# Designing a minibinder for a GOLPH3/VPS74 family protein

The target is a GOLPH3/VPS74 family protein from Aestuariivirga sp.

Target sequence: MMTVPEQLLLLTLDTETGEFLKLPEAYNRAAFAGAALMELALAGRIDSDLDRVWVVDPAVTGDAALDPVLSAMSAAGAPSNVERFVEKLVPLGAAVREAALNALLARGALERSEHKTLFRKPRTSFALQDRASLAGLKEALRAVLLGTAMPEPRDVCIMTLAKTCNLMDRVIPPEDSRKALDRLEAFSKTELIGQTVRRYLYLYERDIAQS

Starting binder: EEEEEEFEEQFSRVISFVLLLLLVFFDDNDDAIEIIEFLLLLLIARGSRRQRRFFSKLLEKVREKKERRRRRRRR

Predicted structure:
Amino acid sequence: MMTVPEQLLLLTLDTETGEFLKLPEAYNRAAFAGAALMELALAGRIDSDLDRVWVVDPAVTGDAALDPVLSAMSAAGAPSNVERFVEKLVPLGAAVREAALNALLARGALERSEHKTLFRKPRTSFALQDRASLAGLKEALRAVLLGTAMPEPRDVCIMTLAKTCNLMDRVIPPEDSRKALDRLEAFSKTELIGQTVRRYLYLYERDIAQS
Amino acid sequence: EEEEEEFEEQFSRVISFVLLLLLVFFDDNDDAIEIIEFLLLLLIARGSRRQRRFFSKLLEKVREKKERRRRRRRR
């Protein structure tokens, strides 16, 4: 199963040219550091309440994309200020990206090619070998957006990163973009959303009264 | 039956925890706030009563953060 950093990296890949989209540097660092942190949370290595975050299990994971982040969190102790914690982790984002790339290369999901052309600078490209995994990811995210599936925690992570990094056009194939847009608009402005929220508030108040 | 309730609670904790971390990482990003709000509304609309309770508490925090950003922009 692909990790969140690996999924994010693959979403930046132009499968036609074999080149990665260059995100603004600040976004690149924050997105990949966040991706590693999210994977550690999914793996049960960290926990949070609504105000702070801490390491639950500091043992080495064996994943080069995760262990530097886990180590930095462990060294920081148990801070009560999540924003300062995040500030220490963002500089690790470039290393997370590189480790995710190396993991994909090592297992053959990507293949690196060097091109010596008549042009002055050499060109490096990356061929996607594991097309099924990327296609499966996009299909899973599309199903959530179109309302045919309940999102899994990993899907929430990667969908949020994709939207934040302006990668959603790579998640939704062109033939489905209209359906997803129609659903998002309907979801944001329909009485169904309002009715669902009102029903939830009613049930929530009833549950409190019964406790 | 009890196994399913324990699994659903763990699942809801993980989702809420992950969304909280996303809010921290992308504090000043309107796109992050908007997609998280959308996903929470989707989860509330389709989730069990326990899942809806957990997600509603996080949704309140998301909307508070959205209002604080709106107020700072006015200044």
């Amino acid at each position: 199963m692909m990790t969140v950093p690996e999924q994010l990296l693959l979403l930046t890949l132009d499968t036609e040219t074999g080149e990665f989209l260059k995100l603004p540097e600040a976004y690149n660092r924050a997105a990949f550091a966040g991706a590693a942190l999210m994977e550690l949370a999914l793996a049960g290595r960290i926990d949070s309440d609504l105000d702070r975050v801490w390491v639950v299990d500091p043992a080495v994971t064996g994943d080069a994309a995760l262990d530097p982040v886990l180590s930095a969190m462990s060294a920081a102790g148990a801070p009560s200020n999540v924003e300062r914690f995040v500030e220490k982790l963002v500089p690790l984002g470039a290393a997370v990206r590189e480790a995710a790339l190396n993991a994909l290369l090592a297992r053959g999901a990507l293949e690196r090619s060097e091109h010596k052309t008549l042009f002055r600078k050499p060109r490096t490209s990356f061929a996607l070998q594991d097309r099924a995994s990327l296609a499966g990811l996009k299909e899973a995210l599309r199903a959530v957006l179109l309302g045919t599936a309940m999102p899994e925690p990993r899907d929430v992570c990667i969908m949020t990163l994709a939207k934040t990094c302006n990668l959603m056009d790579r998640v939704i194939p062109p033939e489905d973009s209209r359906k997803a847009l129609d659903r998002l608009e309907a979801f944001s402005k329909t009485e169904l959303i309002g009715q669902t929220v009102r029903r939830y508030l009613y049930l929530y108040e009833r549950d409190i009264a019964q406790s | 039956e009890e196994e399913e309730e324990e699994f659903e609670e763990q699942f809801s904790r993980v989702i809420s925890f992950v969304l909280l971390l996303l809010l921290v990482f992308f504090d000043d990003n309107d796109d992050a706030i908007e997609i998280i709000e959308f996903l929470l509304l989707l989860l509330i609309a389709r989730g069990s009563r326990r899942q809806r309770r957990f997600f509603s508490k996080l949704l309140e925090k998301v909307r508070e953060k959205k209002e604080r950003r709106r107020r700072r922009r006015r200044r």

All structures here are computed models, and the binding outcomes are predictions drawn from them, not measurements.

## F17->L + F25->L

In the binder's first helix, F17 touches target A41, I46, D47, S48 and V53, and F25 touches target A33, G34, L37, V86 and V90. What happens when both become leucine?

The pair is predicted to be harmless but no improvement, so the starting binder remains the working design. L17 keeps target A41, I46 and D47, while L25 meets target A30 and V86. Leucine may preserve enough hydrophobic contact.

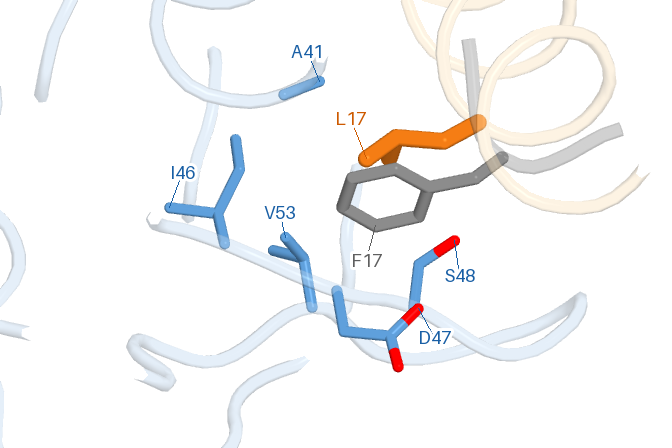
F17->L beside target A41, I46, D47, S48 and V53, with the old side chain gray, the new one orange and target residues blue. Here and below, any dashes link polar atoms that lie close in one sampled model; the discussion ignores those that don't recur across predictions.

## L21->H + R52->Y

Binder L21 rests against target L37, while R52, in the third helix, has no lasting partner. How do histidine and tyrosine fare?

Together they are predicted to be harmful and are dropped. The binder no longer docks reliably. Polar histidine may suit the hydrophobic patch poorly, though either substitution could be responsible.

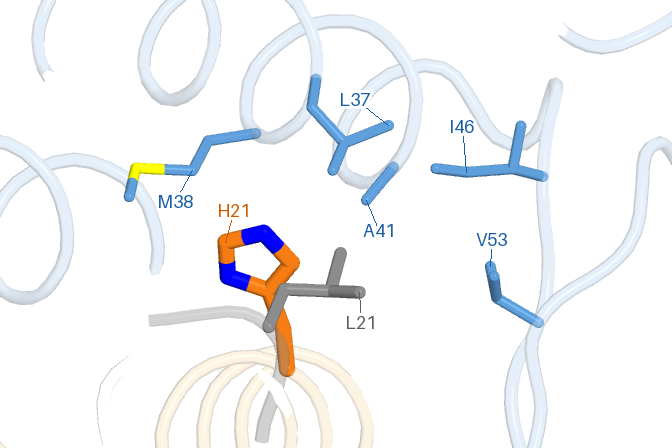
L21->H, laid onto the earlier design's pose, near target L37, M38 and A41.

## Q51->M

Binder Q51, in the third helix, only grazes target M150. Does methionine make a difference?

The substitution is predicted to be harmless, with no real gain, and is not kept. The binder shifts, but M51 finds no consistent partner, suggesting a peripheral position.

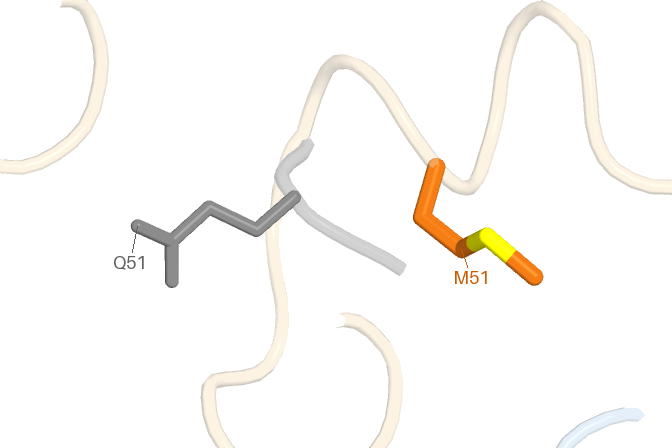
Q51->M, with the old binder laid onto the new pose and no target residue close enough to draw.

## F26->Y + A32->F

Binder F26, in a loop, contacts target A30, A31, L161 and T164, and nearby A32 brushes target T164. What do larger side chains do here?

Their effect is predicted to be harmful, and neither stays. The model cannot place the binder with confidence. An added hydroxyl or a new ring may crowd this corner.

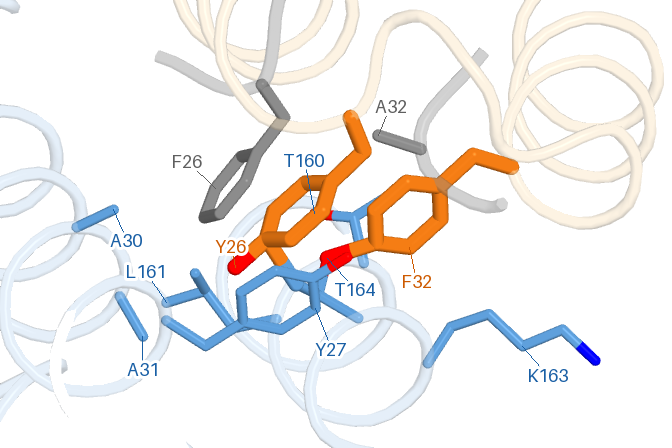
F26->Y and A32->F near target A30, A31, L161 and T164.

## F54->N + L58->R

In the binder's third helix, F54 has no regular target contact and L58 skims target L50. Can both turn polar?

This combination is predicted to be harmful and is discarded. The binding arrangement becomes uncertain. Such sparse contacts explain little, but these hydrophobic residues may support the binder's own fold.

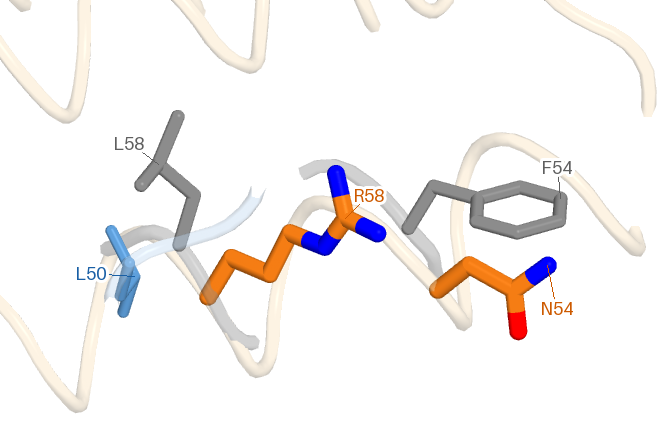
F54->N and L58->R with target L50.

## V24->L

Binder V24 sits against target V82, E83 and V86. What does an extra carbon do?

Leucine is predicted to be harmful, so valine stays. No dependable docking emerges, perhaps because the longer side chain does not fit against this target helix.

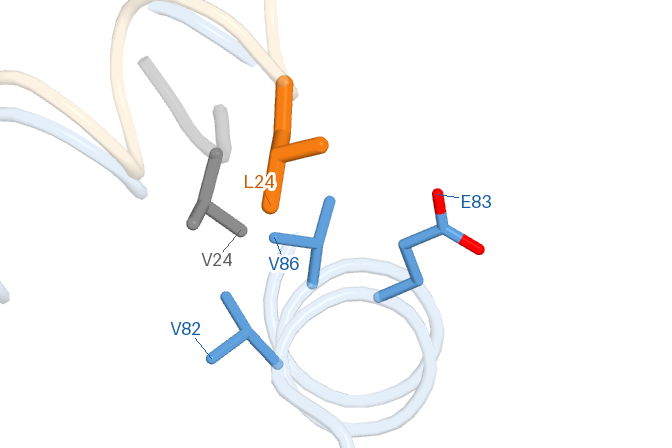
V24->L beside target V82, E83 and V86.

## F25->L + D31->N

Binder F25 lies along target A33, G34, L37, V86 and V90, and D31, in the second helix, touches target K163. What follows from shrinking one and neutralizing the other?

The pair is predicted to be very helpful and enters the working design. L25 meets target A30 and V86, and N31 keeps target K163. The binder shifts, adding contacts from its F11, F17 and V18 to target V156, L37 and T160, respectively, while losing others. Better seating may explain the gain, but neither substitution is tested alone.

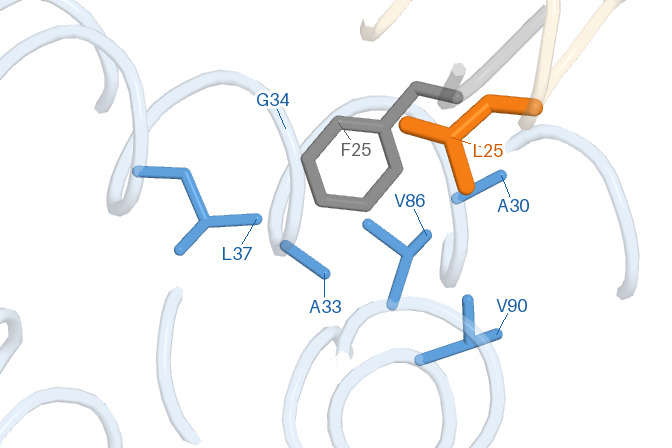
F25->L among target A30, G34, L37, V86 and V90.

## F38->M + L41->F

In the binder's second helix, F38 contacts target L145 and L184, while L41 lightly touches target L184 and S188. What if the aromatic ring changes places?

The move is predicted to be very harmful and is rejected. M38 now meets target L181 and E185, and F41 meets target S188 and L192. The binder shifts and its R46 loses a hydrogen bond to target G147, suggesting a poorer seat for this helix.

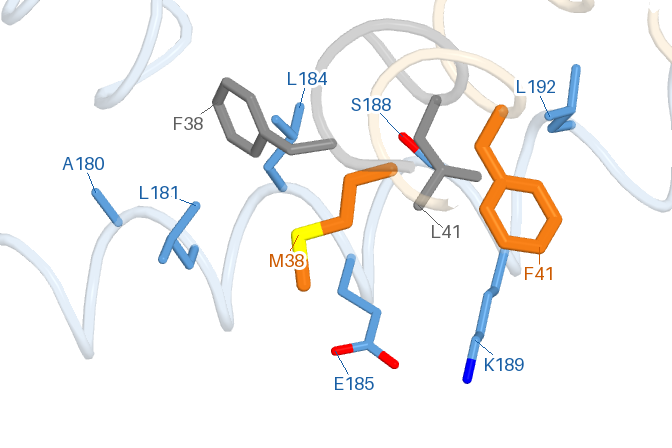
F38->M and L41->F near target L181, L184, E185, S188 and L192.

## L58->H

Binder L58 makes only glancing contact with target L50. Can histidine take its place?

Histidine is predicted to be very harmful, and leucine remains. H58 still grazes target L50, and binder N29 loses a hydrogen bond to target Y27. These contacts hardly explain the drop. As with arginine earlier, a polar side chain may unsettle the fold.

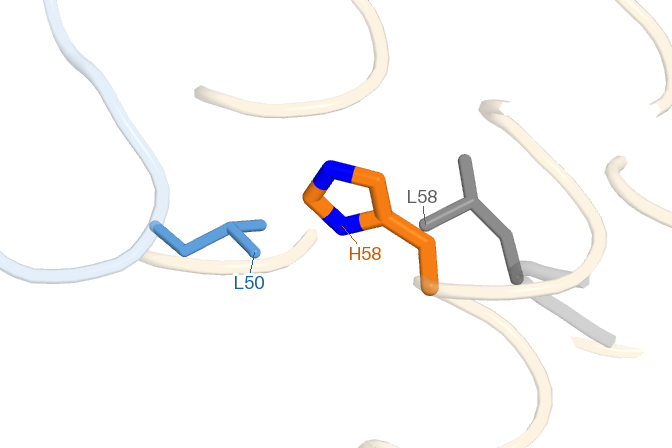
L58->H beside target L50.

## F26->M + R63->Y

Binder F26 now touches target Y27, A30, A31 and T164, while R63, in the third helix, lacks a steady partner. How do methionine and tyrosine compare?

They are predicted to be very harmful together and are left behind. M26 retains only target A31 and T164, Y63 finds no partner, and the binder shifts. Phenylalanine may fit this site better, although the trial cannot separate the substitutions.

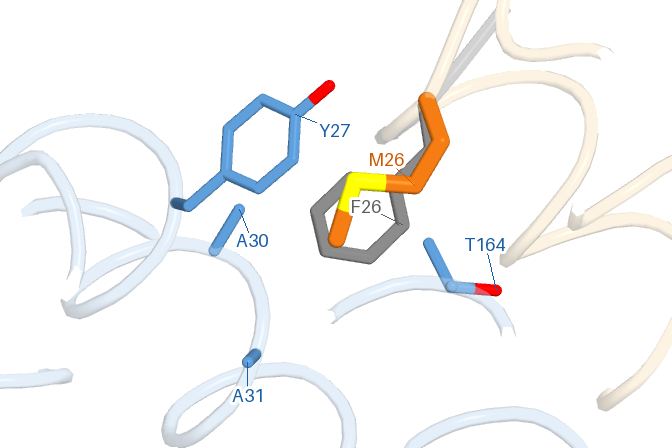
F26->M near target Y27, A30, A31 and T164.

## L42->E

Binder L42, in the second helix, contacts target V144, P151 and L184. What does a negative charge do here?

Glutamate is predicted to be helpful and joins the working design. E42 touches target P151 and F187 and forms a salt bridge with target R183. Binder R63 also pairs with target E191. Charge pairing probably outweighs the lost hydrophobic contact.

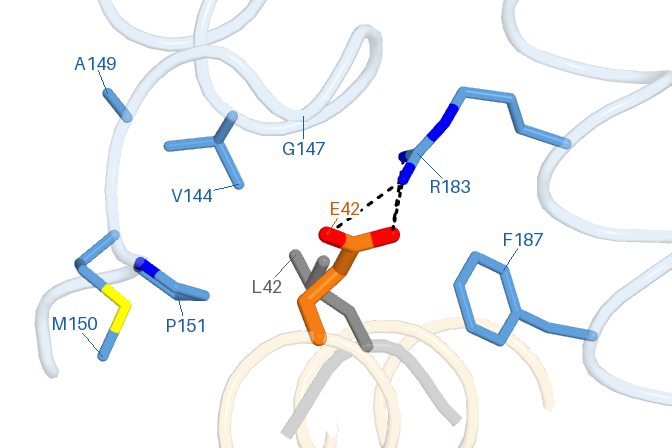
L42->E near target P151, R183 and F187.

## V18->I

Binder V18, in the first helix, nestles among target M38, V156, C157 and T160. How does isoleucine fit?

This small enlargement is predicted to be very harmful and is not adopted. I18 loses target T160, and binder F11, V14 and S16 also lose contacts. The extra carbon may push the helix out of place.

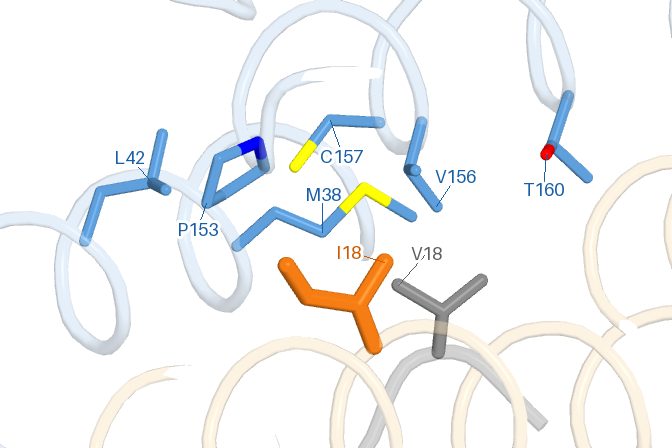
V18->I among target M38, V156, C157 and T160.

## F11->Y

Binder F11, in the first helix, lies against target P151, E152, P153 and V156. What does a hydroxyl change?

Tyrosine is predicted to be very harmful, so phenylalanine stays. Y11 hydrogen-bonds to the backbone of target P151, but both it and binder V18 lose target V156. The new bond may come at the expense of close packing.

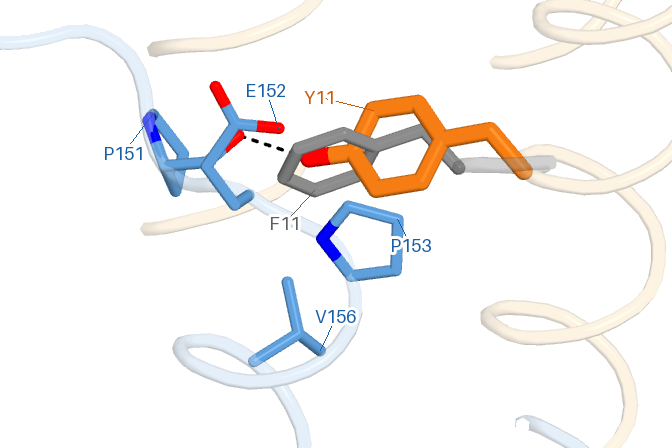
F11->Y beside target P151, E152, P153 and V156.

## R46->Q

Binder R46, in the second helix, touches target G147 and M150 and hydrogen-bonds to the G147 backbone. Can glutamine do the same job?

The swap is predicted to be very harmful and is set aside. Q46 keeps only target M150, and binder R63 loses its salt bridge. Glutamine is probably too short to reach that backbone.

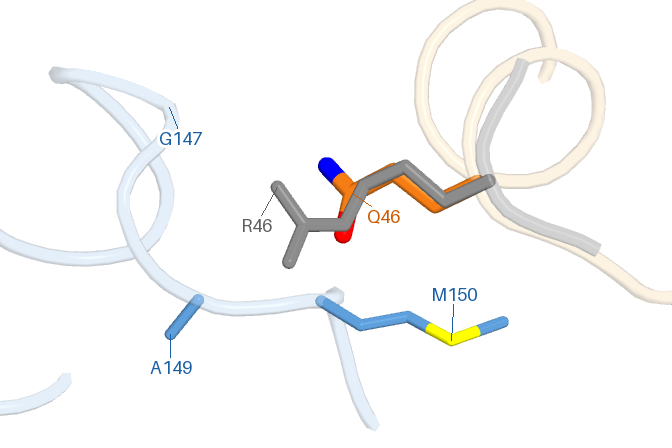
R46->Q near target G147, A149 and M150, with the old binder laid onto the new pose.

## F11->Y + S16->R

Binder F11 contacts target P151, E152, P153 and V156, and S16, in the same helix, touches target D49 and L50. How does tyrosine fare alongside arginine?

This pairing is predicted to be very harmful, leaving the working design unchanged. Y11 hydrogen-bonds to the backbone of target P151 and E152. R16 forms a salt bridge with target D47 and a hydrogen bond to the target S48 backbone. Tyrosine is the likelier cause, given its result alone.

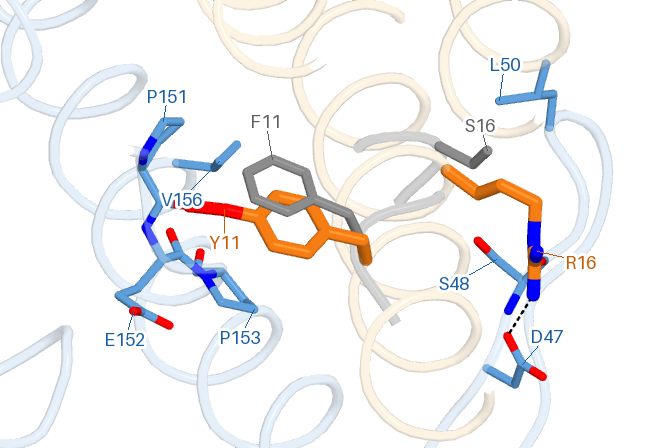
F11->Y and S16->R near target D47, S48, P151 and E152.

## V14->K + F17->L

Binder V14 touches target P153, while F17 spans target L37, M38, A41, I46, S48 and V53. What do lysine and leucine bring?

The result is predicted to be very harmful, and neither is kept. The binder shifts, K14 hydrogen-bonds to the backbone of target L42, and L17 reaches only target A41, D47 and S48. Since a pair containing F17->L was tolerated earlier, the added charge or the changed surroundings may matter more.

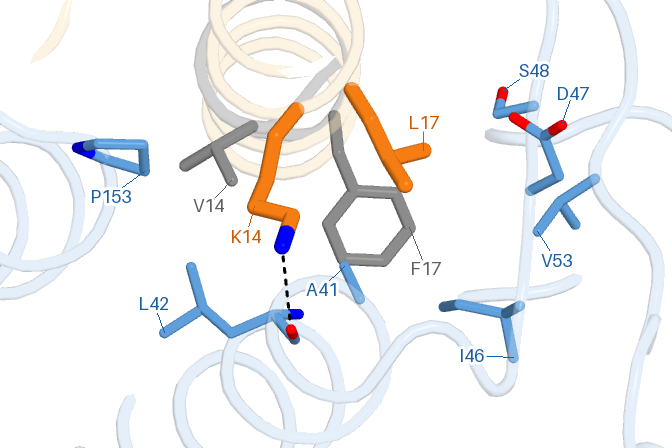
V14->K and F17->L near target A41, L42, I46 and P153.

## S16->R + L22->V

In the binder's first helix, S16 touches target D49 and L50, and L22 touches target T160. What happens when one grows and the other shrinks?

The combination is predicted to be helpful and becomes the working design. R16 keeps target L50 and hydrogen-bonds to the target S48 backbone, while V22 keeps target T160. The binder shifts, bringing its V14 to target A41 and its I15 to target P153. The new bond, the smaller side chain or both may contribute.

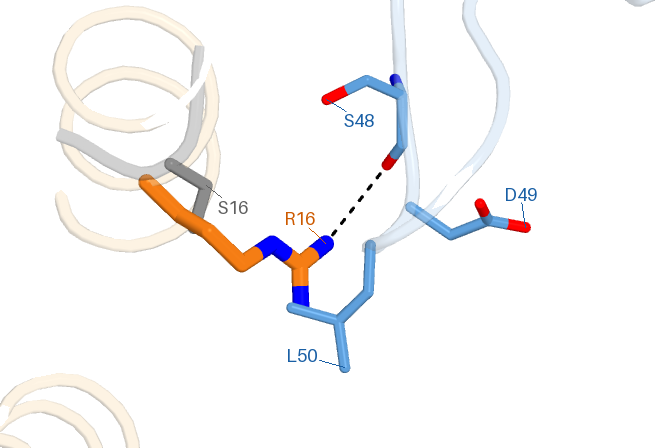
S16->R beside target S48, D49 and L50.

## The resulting design

The best design carries S16->R + L22->V + F25->L + D31->N + L42->E. It is predicted to bind far better than the starting binder, with a confidently modeled interface.

Final binder: EEEEEEFEEQFSRVIRFVLLLVLVLFDDNDNAIEIIEFLLLELIARGSRRQRRFFSKLLEKVREKKERRRRRRRR

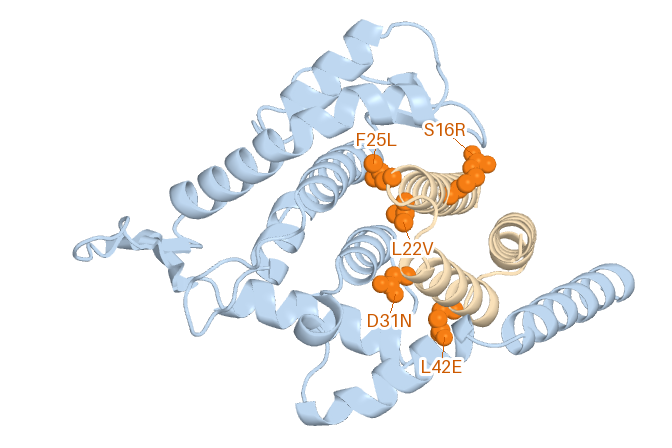
The final complex, with the target pale blue, the binder pale orange and the changed side chains as orange spheres.

## What this target wants from a binder

The predictions favor a closely fitted hydrophobic face on the binder's first helix and following loop. F11 lies by target P153, F17 by target A41 and I46, L21 by target L37, and F26 by target A30 and A31. Compact valines suit binder positions 18 and 24, facing target C157 and V86. In the second helix, binder I35, F38 and L39 extend the packing to target M159, L184 and V156.

Around this core, the models favor polar groups that reach specific partners: binder E42 to target R183, and binder R46 to the target G147 backbone. Binder R16, V22, L25 and N31 belong to the favored design, though their support comes only from paired substitutions.

The predictions argue against enlarging binder positions 18 or 24, adding a hydroxyl at 11, replacing arginine with glutamine at 46, or making 58 polar. A new hydrogen bond appears to be a poor trade when it disturbs the surrounding packing.